Engineer: The target is a cupin domain-containing protein from Natrialbaceae.

Target sequence: MGSTSDQLAELAGEVFEFADLIDYQTGSIVSRTLVDEEAATLTVFALDDGQTISEHSAPHEATLQVLDGTGRVRIEDETYDLEAGEGIVFPANVPHAVEAPSRFKMLLTMIR

Starting nanobody, numbered sequentially along the chain: QVKLEESGGGLVQAGRSLRLSCAASEHLSRFDNMGWFRQAPGKERESVAVIFIPPDIPSYADSVKGRFTISRDNAKKTLYLQMNSLKPEDTAVYYCAAVSYSGTRWDSWGQGTQVTVSS

This is the structural model for those sequences.
Amino acid sequence: MGSTSDQLAELAGEVFEFADLIDYQTGSIVSRTLVDEEAATLTVFALDDGQTISEHSAPHEATLQVLDGTGRVRIEDETYDLEAGEGIVFPANVPHAVEAPSRFKMLLTMIR
Amino acid sequence: QVKLEESGGGLVQAGRSLRLSCAASEHLSRFDNMGWFRQAPGKERESVAVIFIPPDIPSYADSVKGRFTISRDNAKKTLYLQMNSLKPEDTAVYYCAAVSYSGTRWDSWGQGTQVTVSS
């Protein structure tokens, strides 16, 4: 039983905005895990101005969707600016980074 | 009520190391995020190092990458910050913090431990 499984039960049958599930906090990044199952995780992030999730790679594909604001993503040597409603897929085992030139929120989905 | 208590601060010469500890009153799996923040005199509090849970990936401020390492020991309910190659600009009060289960922001804070780095 994951510590976050009860969070979705509280939302069952209700229309909600993903961006409202998490708040910006000055000078930091905060995340909230909505689903933590063996096959998949869903996590919302709020990145304040100037915050960065530094270059790393992971053994699983992940999808980033922007929920609020504009985010910047680097995959290897390519940089992409994404607006709310847009998304990008991080390939497994490929270095990538996420940057917040201005604050933004995102949903990260990882399938294992 | 979750309690966080920092220890391990002190006066240290530049180039040396310190290890900060943060004891939690609850099992660490009850937090979505844990991390270390610092506040130097006359400055705003800033993020130093955080762990997102899951997938248990750390994120560091640019100013400390390669020098500081965040880690945790679930059995001891303790979060650590290993600070190597300390510089005078690392002088600050260091705070342990957490995002509580169901929380949407950093809402649990320790009282802070002073780190002073002299040349």
């Amino acid at each position: 039983m994951g510590s976050t499984s009860d969070q979705l039960a509280e939302l069952a049958g209700e229309v909600f905005e993903f961006a409202d599930l998490i708040d910006y906090q000055t000078g930091s990044i905060v995340s909230r895990t909505l689903v933590d199952e063996e096959a998949a995780t869903l996590t919302v992030f709020a990145l304040d101005d100037g915050q960065t999730i530094s270059e790393h790679s992971a053994p699983h594909e992940a999808t980033l969707q922007v929920l609020d604001g504009t985010g910047r993503v680097r995959i290897e040597d390519e940089t992409y600016d994404l607006e709310a409603g847009e998304g990008i897929v991080f390939p497994a085992n490929v270095p990538h980074a996420v940057e917040a030139p201005s604050r933004f929120k995102m949903l990260l989905t990882m399938i294992r | 009520q979750v309690k966080l208590e920092e220890s391990g601060g002190g006066l240290v010469q530049a180039g040396r190391s310190l290890r900060l500890s943060c004891a939690a009153s609850e099992h660490l799996s009850r937090f979505d995020n844990m991390g270390w923040f610092r506040q130097a005199p006359g400055k705003e509090r800033e993020s130093v190092a955080v762990i997102f849970i899951p997938p248990d990936i750390p994120s560091y401020a640019d100013s400390v990458k390669g020098r500081f390492t965040i880690s945790r020991d679930n059995a001891k309910k303790t979060l650590y910050l290993q600070m190597n190659s300390l510089k005078p600009e690392d002088t600050a009060v260091y705070y342990c913090a957490a995002v509580s289960y169901s929380g949407t922001r950093w809402d649990s804070w320790g009282q802070g431990t002073q780190v002073t780095v002299s040349s």

Analyst: All structures and outcomes here are model predictions, untested by experiment.

Engineer: The first trial is Thr104Asn, in the binder's CDR3.

Analyst: It is expected to help, and becomes the baseline. Both residues rest against target Ile22. Threonine hydrogen-bonds to target Asp23, whereas asparagine's backbone bonds to target Gln25, a link that binder Trp106 gives up. The benefit may come from how the loop settles.

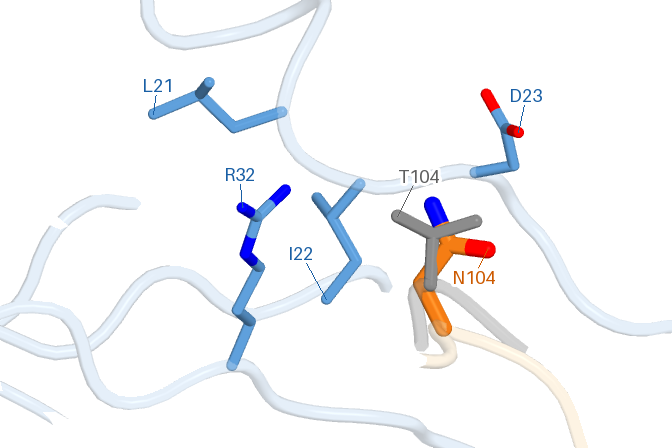
Thr104Asn beside target Leu21, Ile22, Asp23 and Arg32, with the old side chain gray, the new one orange and target residues blue. Here and below, any dashes link polar atoms that lie close in one sampled model; the text follows the consensus of the predictions, so the two can differ.

Engineer: What about Ser59Asn in CDR2 with Arg105Lys in CDR3?

Analyst: Predicted binding is weaker. Asn59 keeps serine's bond to the target's Thr52 backbone and also reaches its Ile53 and Ser54, while lysine, like arginine, only grazes the target. However, binder Phe52 loses target Ile53, and binder Lys65 loses its bond to target Thr52. The larger residue at 59 may displace its neighbours.

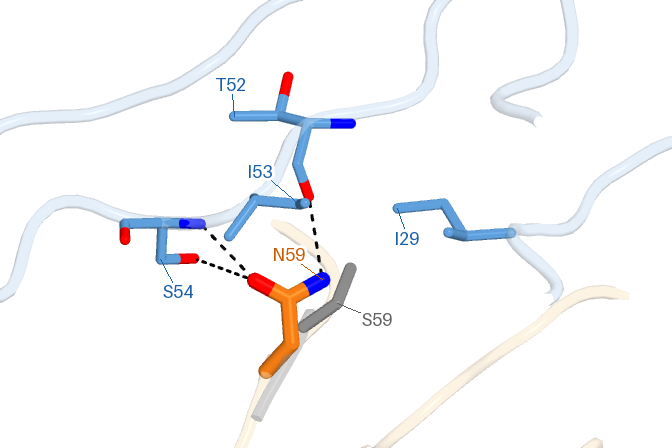
Ser59Asn with target Ile29, Thr52, Ile53 and Ser54.

Engineer: And Asn33Pro, in CDR1?

Analyst: Predicted affinity is about the same, so the baseline stays. Asparagine hydrogen-bonds to the backbone and side chain of target Ser31, while proline can only lie against it. A new backbone bond from binder Pro58 to target Ser54 may help compensate.

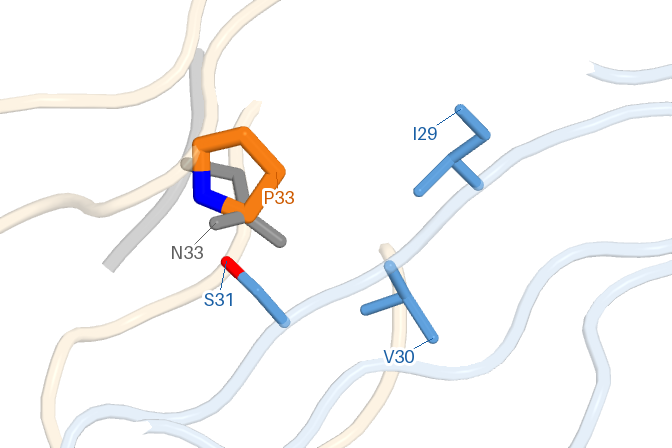
Asn33Pro with target Ile29, Val30 and Ser31.

Engineer: Next is Ile53Val/Ile57Leu, both in CDR2.

Analyst: This is a poorer predicted binder. Position 53 just brushes target Thr33 either way. Leu57 keeps isoleucine's contact with target His56 and adds target Ile53, so the contacts don't explain the decline.

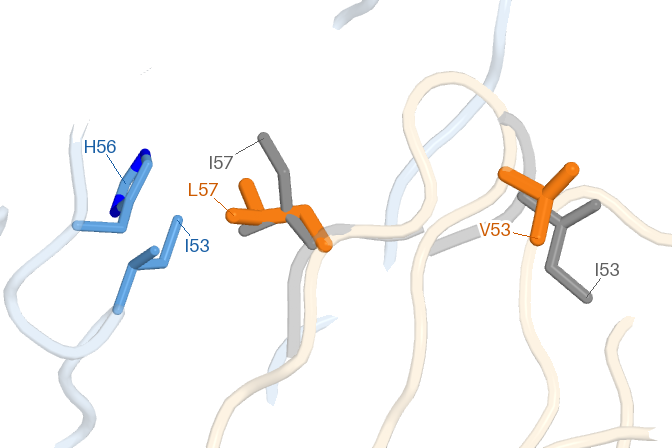
Ile53Val/Ile57Leu with target Ile53 and His56.

Engineer: How does Ser59Val fare?

Analyst: It is expected to hurt. Valine leans on target Ile53 but has no hydroxyl to bond with the target's Thr52 backbone. Binder Phe52 and Lys65 lose the same contacts as with Asn59, and new bonds to target Ser54 apparently don't make up for it. I infer that this spot suits a residue that is both small and polar.

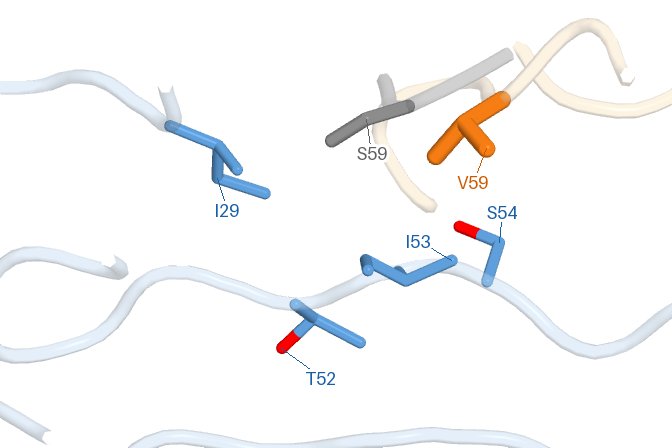
Ser59Val with target Ile29, Thr52, Ile53 and Ser54.

Engineer: What does Arg105Gln do?

Analyst: Predicted binding is essentially unchanged, and the mutation isn't kept. Arginine skims target Gln25, and glutamine skims that residue and target Val30. The positive charge seems dispensable at this edge.

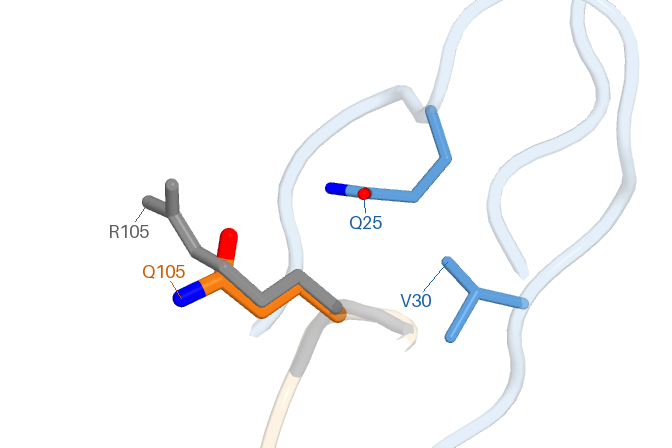
Arg105Gln with target Gln25 and Val30.

Engineer: Now Asn33Ile/Tyr101Phe/Asn104Trp, across CDR1 and CDR3.

Analyst: Predicted affinity decreases sharply, and the binder has no reliable placement. The mutations remove the amide that bonded to target Ser31, drop a hydroxyl from a residue lightly touching target Gln7, and put a bulky ring where asparagine met target Ile22. Crowding is plausible, but no single mutation can be blamed.

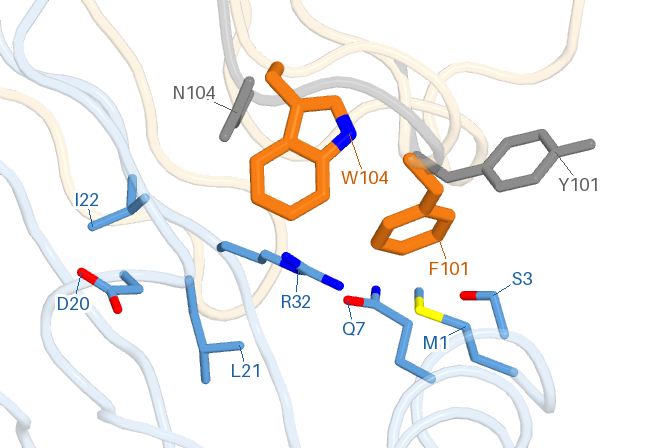
Asn104Trp and Tyr101Phe, laid onto the earlier design's pose, near target Ser3, Gln7, Leu21, Ile22 and Arg32.

Engineer: What about Arg30Ser/Ile57Met/Asn104Thr, one in each CDR?

Analyst: That gives a poorer predicted binder. Binder position 30 has no lasting contact either way. Met57 adds target Phe45 to the His56 contact, while Thr104 touches target Ile22 and Arg32 but lacks the bond to target Gln25. Undoing the first trial's mutation could account for the decline, though it isn't isolated here.

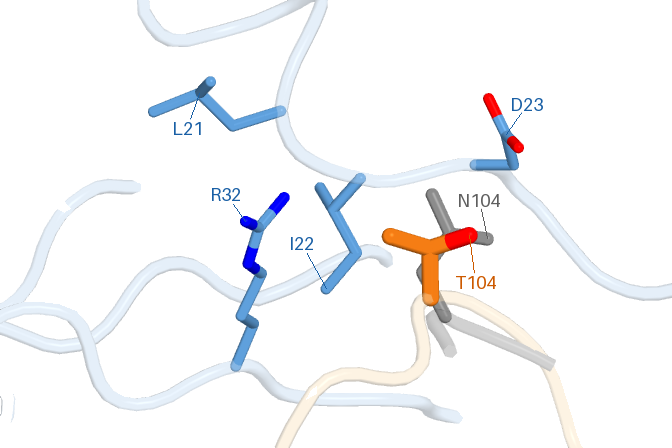
Asn104Thr with target Leu21, Ile22, Asp23 and Arg32.

Engineer: Then Asp32Lys/Phe52Tyr/Tyr101Arg, again spanning the CDRs?

Analyst: Predicted binding is far weaker, with no trustworthy pose to read contacts from. In the baseline, binder Phe52 nestles among target Ile29, Ser31, Phe45 and Ile53, a mostly nonpolar patch that may have no room for a hydroxyl. Lys32 would also bring positive charge near target Arg32, and Arg101 adds more at a lightly touching position. These possibilities can't be separated.

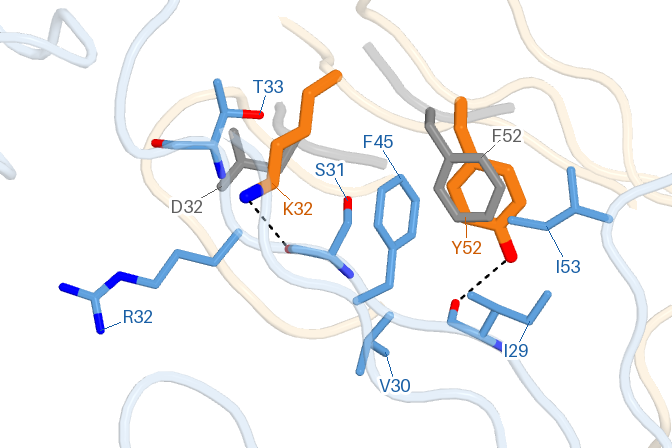
Phe52Tyr and Asp32Lys with target Ile29, Ser31, Arg32, Thr33, Phe45 and Ile53.

Engineer: How about Asn33Gln/Asn104Thr?

Analyst: The pair is expected to hurt. The longer Gln33 bonds to the backbone of target Ile29 and Ser31 but loses the Ser31 side chain. Thr104 trades target Ile22 and Gln25 for Arg32. Both variants restoring threonine fare worse, which fits a preference for asparagine at 104, although glutamine may contribute.

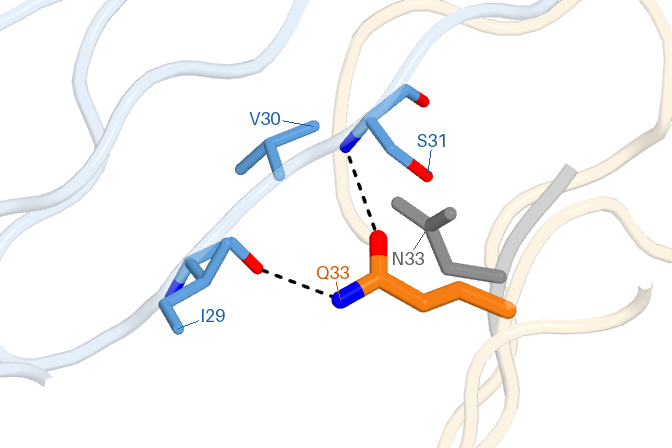
Asn33Gln with target Ile29, Val30 and Ser31.

Engineer: And Asp32His/Asn33Gln/Arg105Asn?

Analyst: Predicted affinity decreases. His32 sits more closely against target Arg32 and Thr33 than aspartate did, bonding to the latter's backbone, and Asn105 reaches target Asp23 and Tyr24. But Gln33 again misses the Ser31 side chain, and binder Asn104 lets go of target Gln25. Added contacts evidently need not improve a design.

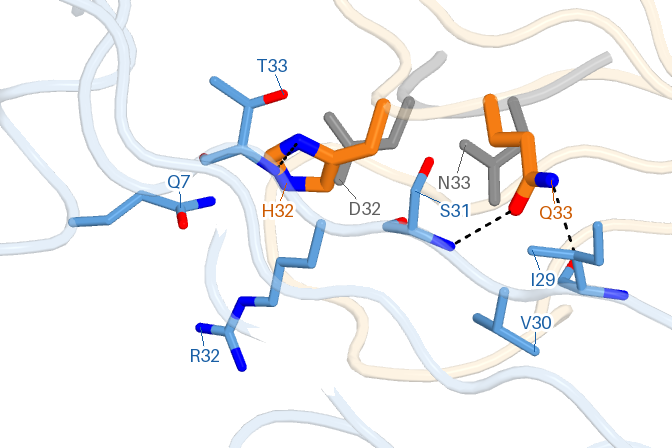
Asp32His and Asn33Gln with target Ile29, Val30, Ser31, Arg32 and Thr33.

Engineer: Next, Pro54Ala/Ile57Met in CDR2, together with Ser102Val in CDR3.

Analyst: This is a better predicted binder, and all three mutations enter the baseline. Ala54 keeps proline's contact with target Asp36 and adds a backbone bond to target Thr43, perhaps because alanine frees the backbone amide. Isoleucine at 57 met only target His56, while flexible methionine also reaches target Phe45, Ile53 and Leu108, a nonpolar surface suited to it. Position 102 stays clear of the target, and binder Asp32 gains a bond to the target's Thr33 backbone. Met57 also appeared in a poorer variant, so it can't take the credit alone.

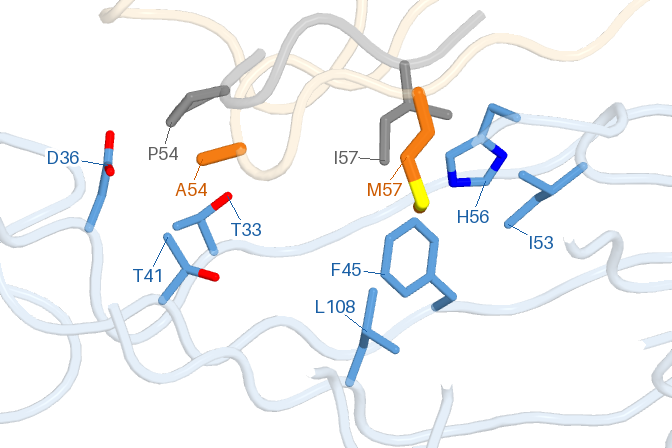
Ile57Met and Pro54Ala with target Thr33, Asp36, Phe45, Ile53, His56 and Leu108.

Engineer: What happens with Phe52His?

Analyst: Predicted binding is weaker. Histidine keeps target Ile29 and Phe45 and gains a hydrogen bond to target Ser31, but no longer reaches target Ile53. Binder Asp32 also loses its hold on target Ser31, Arg32 and Thr33. A polar ring probably suits this greasy patch less well.

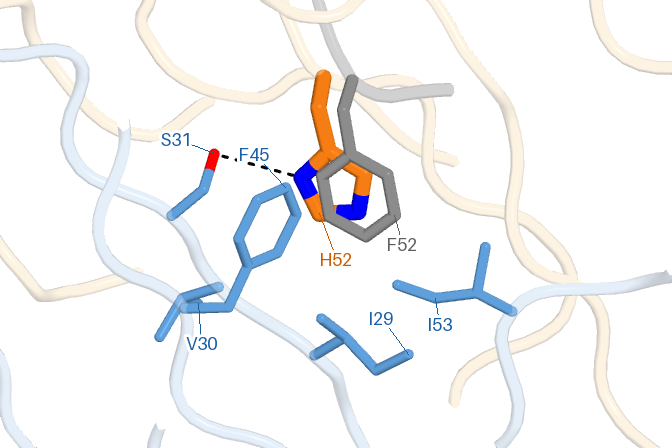
Phe52His with target Ile29, Val30, Ser31, Phe45 and Ile53.

Engineer: And Tyr101Leu?

Analyst: It makes little predicted difference, so tyrosine stays. Tyrosine lay against target Gly2, whereas leucine meets target Ser3 and bonds through its backbone to target Gln7. Contacts with this end of the target shift between designs, suggesting a loose requirement.

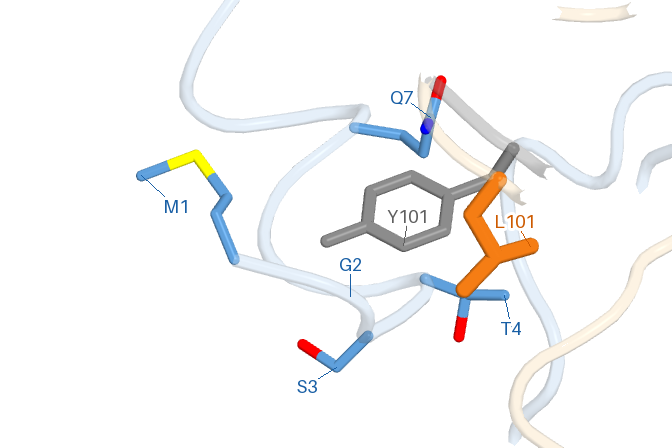
Tyr101Leu with target Gly2, Ser3, Thr4 and Gln7.

Engineer: What about Ile53Asn/Pro58Leu, in CDR2?

Analyst: Predicted affinity increases greatly, making this the baseline. Binder Ile53 had no stable contact, and asparagine only grazes target Asp36. Leu58 keeps proline's backbone-to-backbone bond with target Ser54. Binder Pro55 gains target Phe45, while binder Phe52 loses target Ile53. These small shifts don't explain so large a gain. Replacing an exposed nonpolar residue and a rigid proline may let the loop sit better, but neither mutation is isolated.

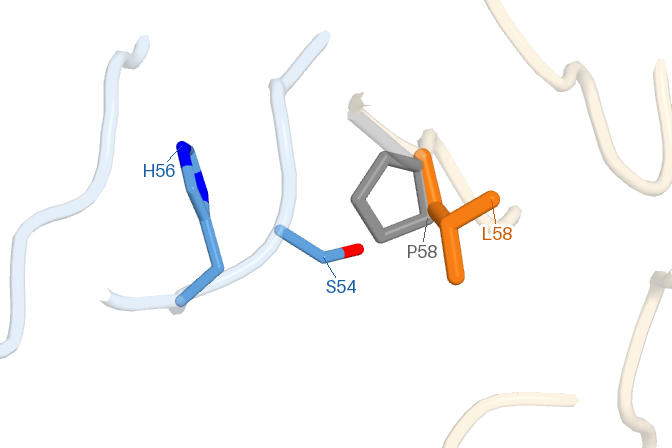
Pro58Leu with target Ser54 and His56.

Engineer: How does Phe52Trp compare?

Analyst: It is expected to hurt badly. Tryptophan still touches target Ile29 and Phe45, and hydrogen-bonds to target Ser31 where phenylalanine rested against it. Meanwhile binder Asp32 loses target Ser31 and Arg32, and binder Asn33 loses its bond to the target's Ile29 backbone. As with histidine, a new bond comes with a disturbed CDR1, and the larger ring may push that loop away.

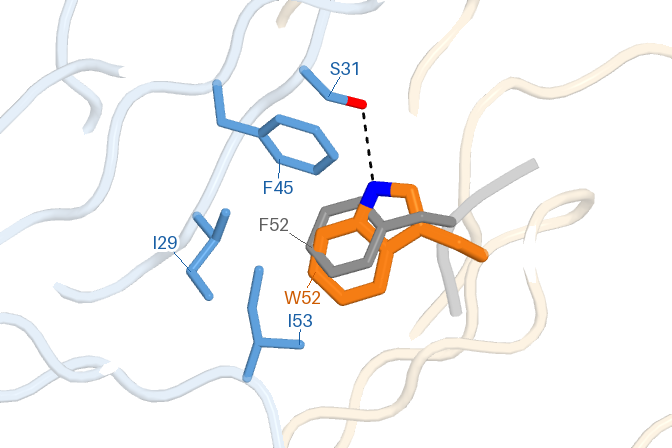
Phe52Trp with target Ile29, Ser31, Phe45 and Ile53.

Engineer: Which design is best overall?

Analyst: The one carrying Ile53Asn/Pro54Ala/Ile57Met/Pro58Leu/Ser102Val/Thr104Asn. It is a far better predicted binder than the start, with a confidently modelled interface.

Final sequence: QVKLEESGGGLVQAGRSLRLSCAASEHLSRFDNMGWFRQAPGKERESVAVIFNAPDMLSYADSVKGRFTISRDNAKKTLYLQMNSLKPEDTAVYYCAAVSYVGNRWDSWGQGTQVTVSS

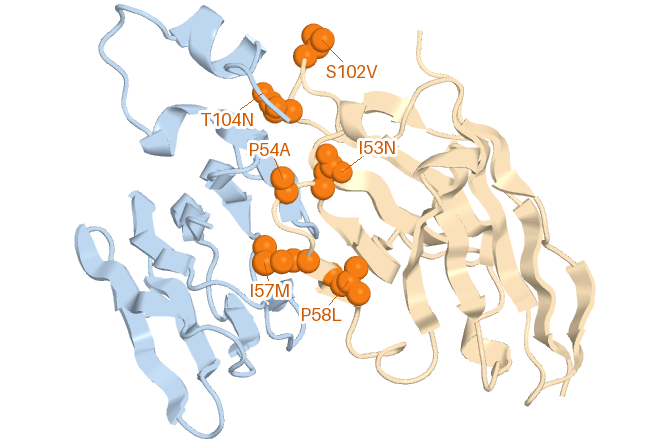
The whole final complex, with the target pale blue, the binder pale orange and side chains that differ from the start as orange spheres.

Engineer: So what does this target want from a binder?

Analyst: The predictions favor nonpolar cover around target Phe45, bordered by hydrogen bonds that often involve backbone. Binder Phe52 fits against target Ile29, Ser31 and Phe45, with Pro55 and a long, flexible Met57 extending the cover to target Leu108 and His56. Small, polar Ser59 bonds to the target's Thr52 backbone. Asn53, Ala54 and Leu58 are favored as part of combinations, the last two bonding through their backbones to target Thr43 and Ser54.

In CDR1, the short polar Asp32 and Asn33 engage the target strand from Ile29 to Thr33, although proline is tolerated at 33. Binder Phe37 and Trp106 meet target Ser28, with Trp106 also covering target Gln25 and Val30. Asparagine is preferred to threonine at 104, where it ends up against target Arg32, while 101 accepts leucine and 105 glutamine.

The predictions argue against a polar or larger ring at binder position 52, against valine or probably asparagine at 59, and against gaining a hydrogen bond at the expense of neighbouring contacts.